Tuning a nanobody against a DUF59 protein

The target was a DUF59 domain-containing protein from Bacteroidota, possibly one domain of a longer chain.

Target sequence: MIEPKSDIEKDILLALQQVFDPEIPVNIYELGLIYGLEVDKANNVLVTMTLTSPNCPAADQLVEDVKSAVEDVPKVADVDIKIVFEPEWSMKMMSEAALLELGML

The binder was a nanobody of 117 residues, numbered here sequentially along its chain, as is the target.

Starting design: QVQLQESGGGLVQAGGSLRLSCKASGIIDSFSKRTWYRQAPGKERELVALIFTRGFSDTVDSVKGRFTISRDNVQNTVYLEMNNLKPEDTAVYYCNAFTFEIKPHYWGQGTQVTVSS

The site on the target took in the loop from Asp21 to Pro25, nearby Leu31 and Thr52, and the stretches from Trp89 to Met94 and Glu101 to Met104. The nanobody faced it mainly with its CDR2 and CDR3 loops. All structures and binding changes described here came from computer prediction, not from laboratory measurement. Each candidate was built on, and compared with, the working design, meaning the best one so far.

Once Thr53Pro and Arg54Asn were introduced into CDR2, the nanobody became a far weaker binder in the prediction. Thr53 had made no steady contact, while Arg54 had lain against the target's Glu23. The candidate had no reliable pose, so the cause could not be traced.

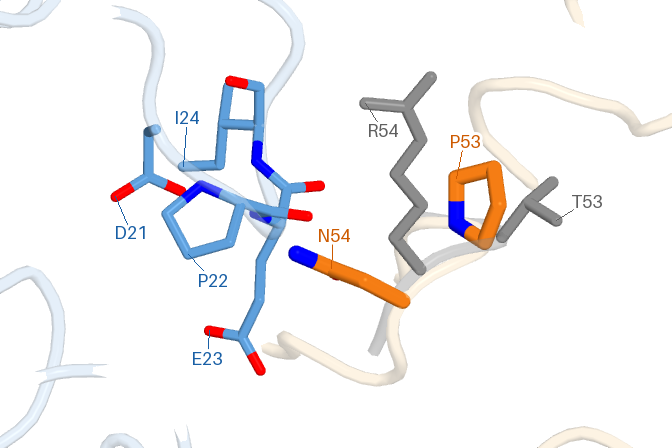
Thr53Pro and Arg54Asn laid onto the earlier pose near target Asp21 to Ile24, with old side chains gray, new ones orange and target residues blue. Throughout, dashed lines are the polar contacts of just the one model drawn; some don't hold up in repeat predictions, and the text doesn't count them.

The variant with Arg54Asn and Phe56Met was predicted to be strongly affinity-lowering. In CDR2, Phe56 had spread its ring across the target's Glu23, Ile24, Thr52, Trp89 and Met91. Changing it along with Arg54 may have removed too much support, though no convincing complex emerged to show this.

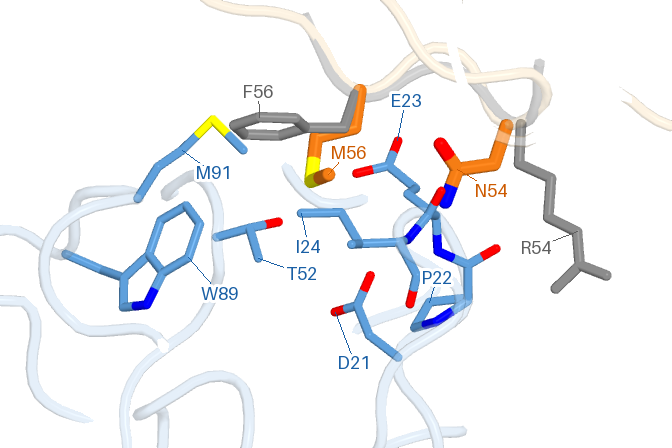
Arg54Asn and Phe56Met laid onto the earlier pose, near target Glu23, Thr52 and Trp89.

Phe56Met with the CDR3 substitution Glu101Asp was expected to weaken binding greatly. The binder's Glu101 had no steady partner, so the ring at 56 was the more obvious loss. The candidate could not be placed with confidence, however, and neither substitution was tested alone.

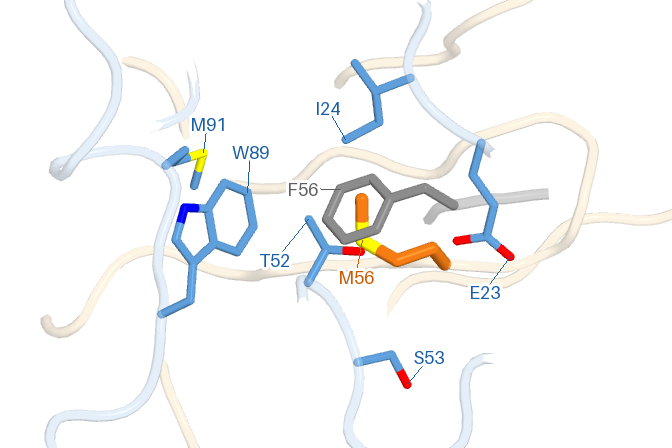
Phe56Met beside target Ile24, Thr52, Trp89 and Met91.

With Asp29Ser, Lys33Leu and Phe56Met, the computed verdict for binding was improvement. In CDR1, position 29 stayed out of contact, while position 33 traded a hydrogen bond to the backbone of target Leu102 for nonpolar packing against Leu102 and Met104. Met56 kept Thr52 and Trp89. The pose shifted, bringing the binder's Leu47 onto Met91 and its Leu50 onto Trp89 and Met104, while Phe52 left Pro25 and Phe98 left Gly103. Leucine plausibly suited this greasy patch better than lysine, but the gain belonged to the set, which became the working design.

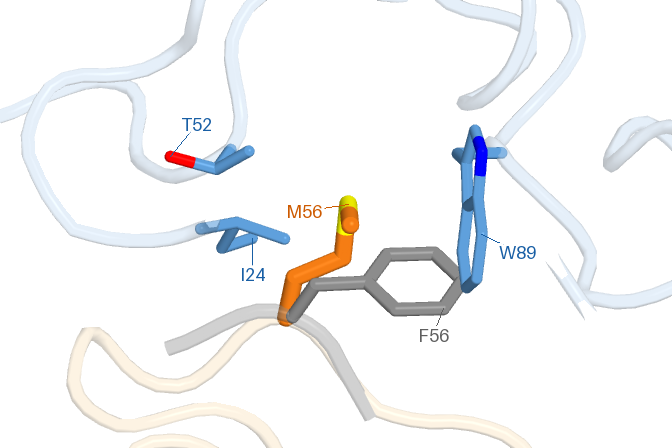
Phe56Met near target Ile24, Thr52 and Trp89, with the old binder laid onto the new pose.

Once Leu50Tyr, Ser57Asp and Asp58Glu entered CDR2, modelled binding became far weaker. Leu50 had nestled against the target's Trp89, Met91 and Met104, Ser57 had only grazed Trp89, and Asp58 had hydrogen-bonded to Ser90 and the Met91 backbone. No dependable pose remained. Larger side chains at 50 and 58 may have spoiled a close fit.

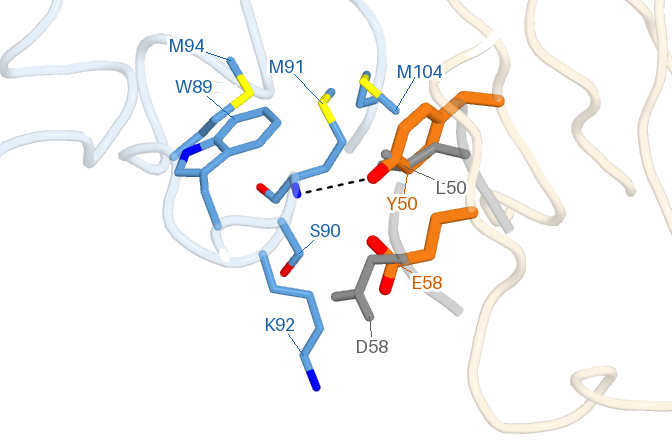
Leu50Tyr and Asp58Glu beside target Trp89, Ser90, Met91 and Met104.

The variant with Ser32Arg and Asp58Leu was classed as sharply affinity-lowering by the prediction. Ser32, in CDR1, had hydrogen-bonded to the backbone of target Glu23. Arginine is much bulkier, and leucine cannot make the side-chain hydrogen bonds of Asp58. Either could have mattered, but the placement was too uncertain to tell.

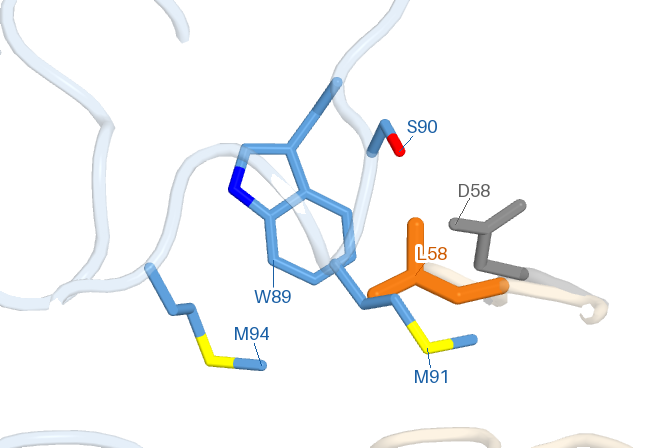
Asp58Leu laid onto the earlier pose, near target Trp89, Ser90 and Met91.

Phe52Pro with Arg54Tyr was expected to weaken binding severely. The binder's Phe52 had covered the target's Ile24, Trp89 and Leu102, and Arg54 had formed a salt bridge with Glu23 while touching Cys56. No credible complex was found, perhaps because both a central aromatic ring and a complementary charge were gone.

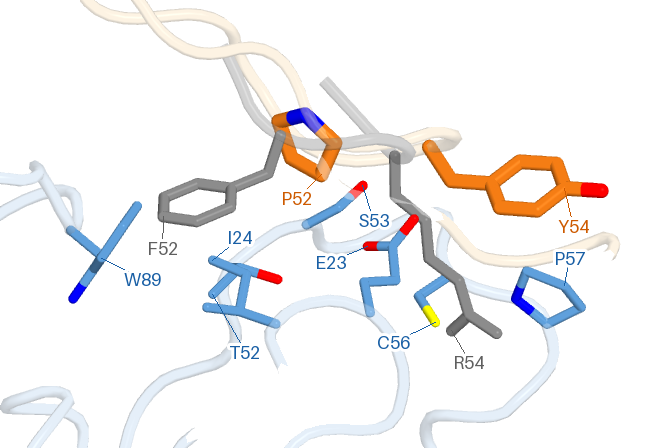
Phe52Pro and Arg54Tyr near target Glu23, Ile24, Cys56 and Trp89.

For Asp58Ser, Phe98Tyr and Phe100Tyr, the predicted verdict was impairment. Ser58 kept the hydrogen bond to the target's Met91 backbone and touched Trp89, but lost the bond to Ser90. In CDR3, Tyr98 stayed on Leu102 and added a hydrogen bond to the backbone of target Glu101, while Tyr100 held Pro25 but let go of Ile24. The losses at 58 and 100 seemed the likelier costs.

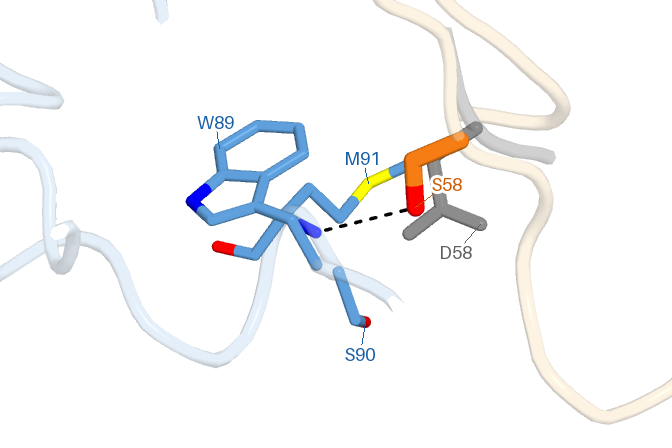
Asp58Ser beside target Trp89, Ser90 and Met91.

Once Thr53Pro and Arg54Asn were introduced again, now on the design carrying Leu33 and Met56, the nanobody became a tighter predicted binder. Asn54 gave up arginine's salt bridge but hydrogen-bonded to the target's Asp21 and Thr52, made a backbone hydrogen bond with Glu23, and rested against Glu23 and Ile24. Pro53 only brushed Glu23. The binder's Phe31 gained Glu23, and its Phe52 left Trp89. This same pair had fared very badly on the starting design, so the shifted pose may have been what brought the short amide within reach of its partners. Both substitutions were carried forward.

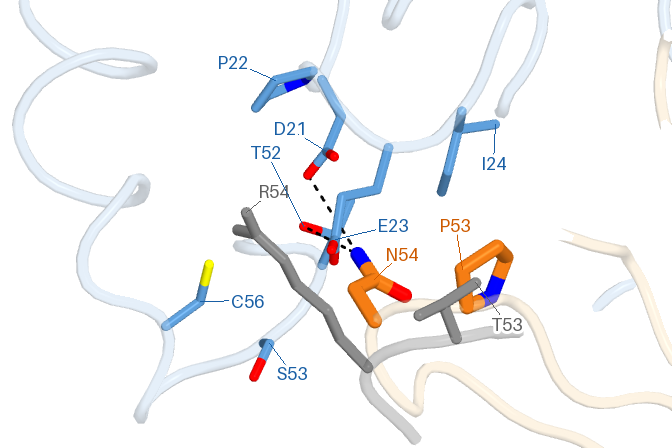
Thr53Pro and Arg54Asn beside target Asp21, Glu23, Ile24 and Thr52.

The variant with Asn54Leu and Phe98Leu was modelled as strongly affinity-lowering. Leu54 kept the backbone bond with target Glu23 but could not hydrogen-bond to Asp21 or Thr52. Leu98 touched only Leu102, whereas the ring had also reached the target's Glu101 and Gly103. The binder's Phe52 exchanged Leu102 for Trp89. Lost polar bonds and thinner packing probably outweighed the small gains nearby.

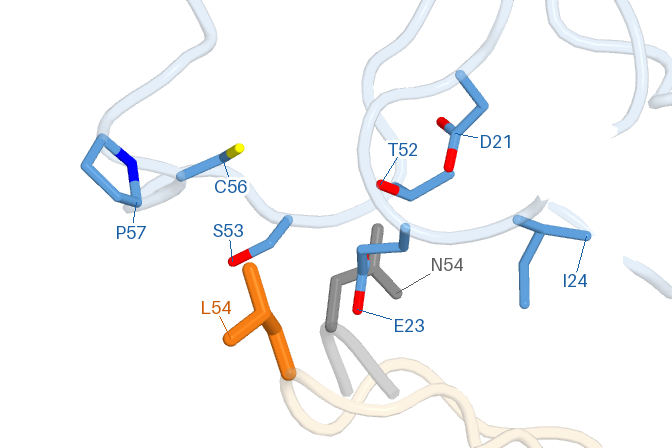
Asn54Leu near target Asp21, Glu23, Thr52 and Cys56.

Ser29Pro, Met56Phe and Ser57Thr together were expected to weaken binding greatly. Ser29 had been out of contact and Ser57 had hardly met the target, but Met56 had fitted among its Leu31, Thr52 and Trp89. No trustworthy pose was obtained. The original rigid ring may no longer have suited the remodelled interface.

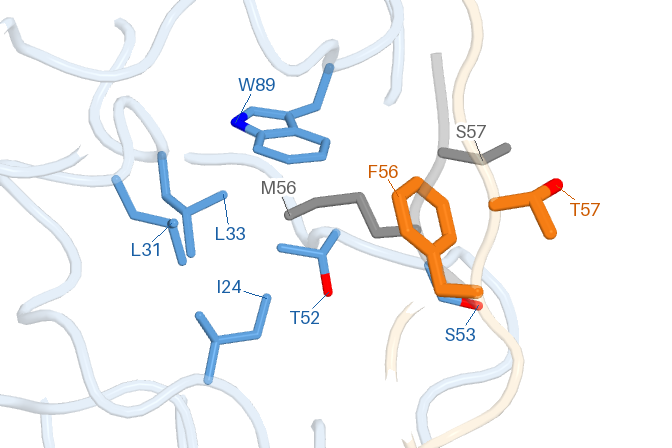
Met56Phe and Ser57Thr near target Leu31, Thr52 and Trp89.

With Pro53Asn and Met56Ser, the computed verdict was severe impairment. Asn53 gained a hydrogen bond to target Glu23 and Ser56 one to Thr52, but serine was too short to reach Leu31 and Trp89. The binder's Asn54 also lost its bonds to Thr52 and Glu23. The new hydrogen bonds, and some added packing elsewhere, apparently could not repay those losses.

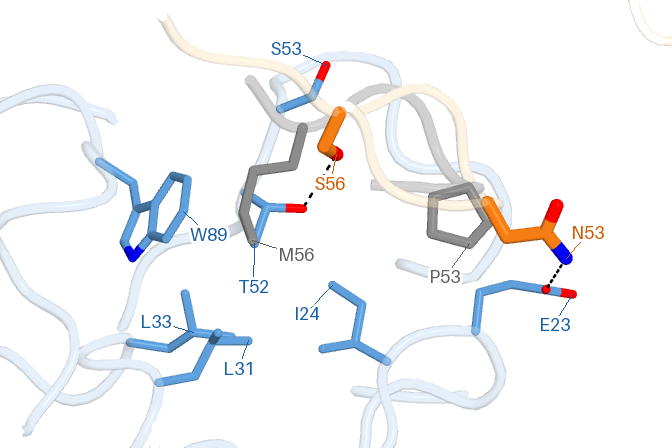
Pro53Asn and Met56Ser near target Glu23, Leu31, Thr52 and Trp89.

Once Leu50Tyr and Asn54Asp were introduced, the nanobody was predicted to bind far more weakly, with no settled pose. Tyrosine may again have crowded the space by the target's Trp89, Met91 and Met104. Aspartate resembles asparagine in shape, but its side chain normally cannot donate a hydrogen bond, and its charge would have faced the acidic Asp21 and Glu23.

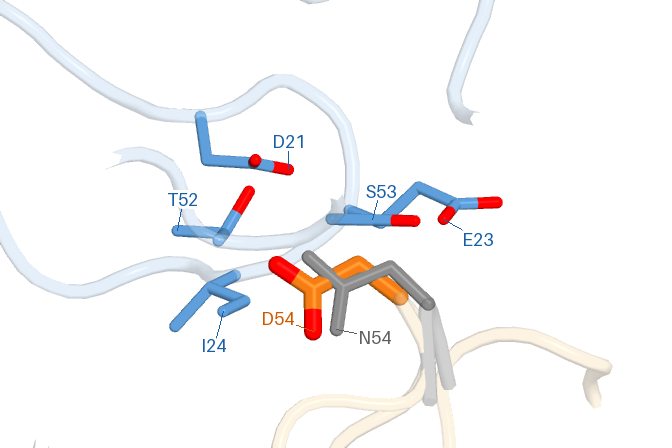
Asn54Asp laid onto the earlier pose, near target Asp21, Glu23 and Thr52.

The variant with Phe31Lys and Phe98Tyr was predicted to be roughly affinity-preserving. In CDR1, Lys31 only skimmed target Glu23, where the ring had packed. Tyr98 remained on Leu102 and again bonded to the backbone of target Glu101, but lost Gly103. Both changes seemed tolerable, unless their effects cancelled, and neither was kept.

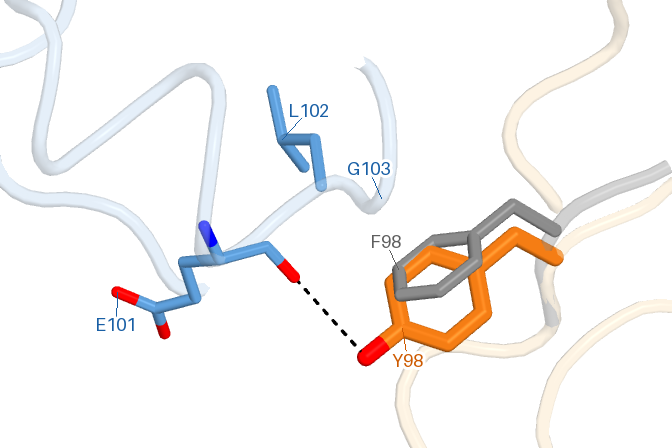
Phe98Tyr beside target Glu101, Leu102 and Gly103.

Phe52Trp with Phe100Leu was expected to weaken binding. Trp52 kept the target's Ile24 and Leu102 and added Pro25, Val26 and Leu31, while Leu100 held Pro25 and added Glu101. Yet the binder's Asn54 lost its hydrogen bond to Asp21. The larger ring may have nudged CDR2 out of position, and broader contact did not make a better design.

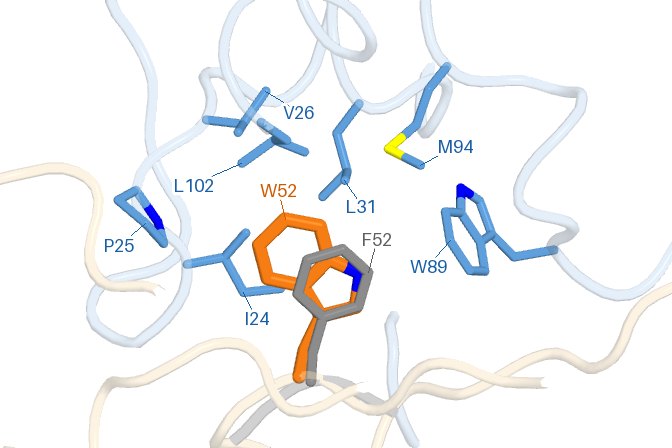
Phe52Trp among target Ile24, Pro25, Val26, Leu31 and Leu102.

For Phe52His, Met56His and Phe100Ile, the modelled verdict was a large impairment, and the binding arrangement was uncertain. The binder's Phe52 had lain on Ile24 and Leu102, Met56 on Leu31, Thr52 and Trp89, and Phe100 on Pro25. Polar histidines were probably a poor match for this largely hydrophobic target surface.

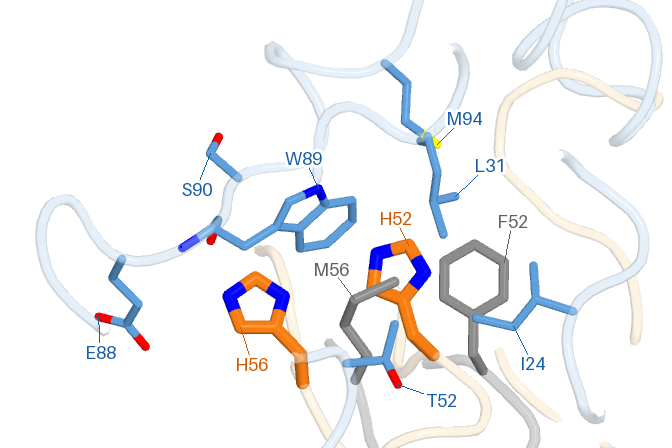
Phe52His and Met56His laid onto the earlier pose, near target Ile24, Leu31, Thr52 and Trp89.

Once Leu33Ile and Met56Phe were introduced, predicted binding became far weaker. The binder's Leu33 had rested on target Leu102, and isoleucine branches closer to the backbone. No reliable pose showed what changed, but the repeated result with Phe56 suggested that this interface preferred flexible methionine against Leu31, Thr52 and Trp89.

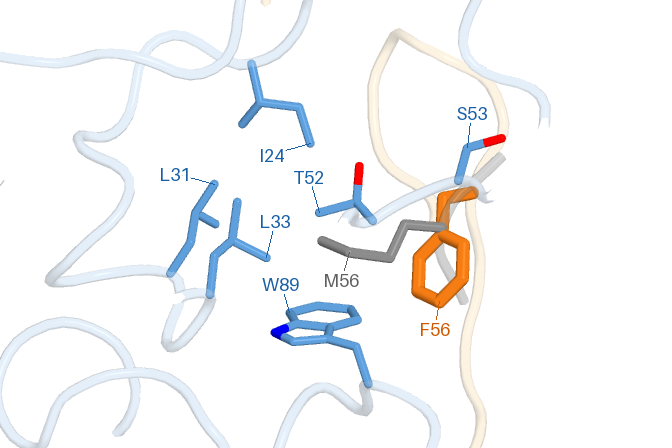
Met56Phe beside target Leu31, Thr52 and Trp89.

The variant with Ile28Ser in CDR1 and Pro104Glu in CDR3 was computed to be affinity-enhancing. Neither position touched the target steadily, before or after. The binder's Pro53 settled against Glu23 as its Phe31 withdrew. The contacts did not explain the gain, which may have been an indirect effect on loop shape. Both substitutions were kept.

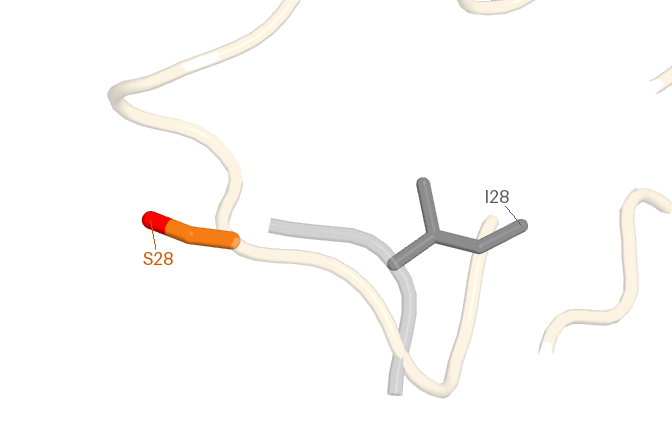
Ile28Ser with the old binder laid onto the new pose and no target residue close enough to draw.

That candidate was the best overall, with a confidently modelled interface and far better predicted binding than the start. It carried Ile28Ser, Asp29Ser, Lys33Leu, Thr53Pro, Arg54Asn, Phe56Met and Pro104Glu.

Final design: QVQLQESGGGLVQAGGSLRLSCKASGISSSFSLRTWYRQAPGKERELVALIFPNGMSDTVDSVKGRFTISRDNVQNTVYLEMNNLKPEDTAVYYCNAFTFEIKEHYWGQGTQVTVSS

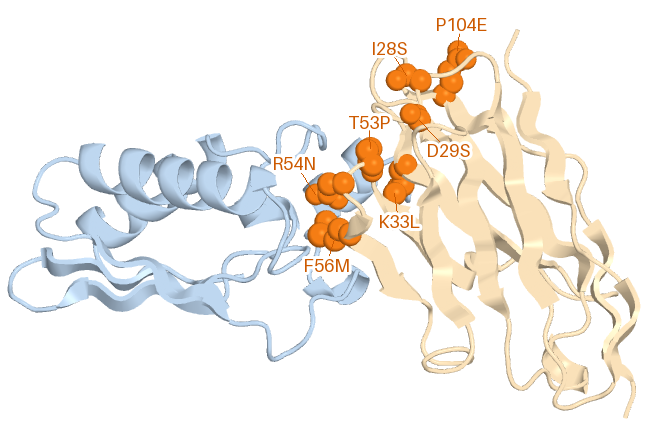
The final complex, with the target pale blue, the binder pale orange and the side chains that differ from the start as orange spheres.

Taken together, the predictions favored a hydrophobic center built from side chains of the right size. The binder's Leu33, Leu47 and Leu50 covered the target's Met91 and Met104, its Phe52 lay on Ile24 and Leu102, and its flexible Met56 met Leu31, Thr52 and Trp89. The rings of Phe98 and Phe100 covered Pro25, Leu102 and Gly103, with tyrosine apparently acceptable at 98.

Around that center they favored short polar anchors: Asn54, next to Pro53, bonding to target Asp21, and Asp58 bonding to Ser90 and the Met91 backbone. The final model also paired the binder's Asp61 with Lys92, Lys103 with Glu101 and His105 with the Gly103 backbone, though those binder positions were never varied.

The predictions argued against tyrosine at 50, replacing Phe52 or Asp58, an acidic or hydrophobic residue at 54, and a small or aromatic residue at 56 once the pose had shifted. Because substitutions always came in groups, and the same pair could lose on one design and win on another, these preferences applied to the interface as a whole more firmly than to any single residue.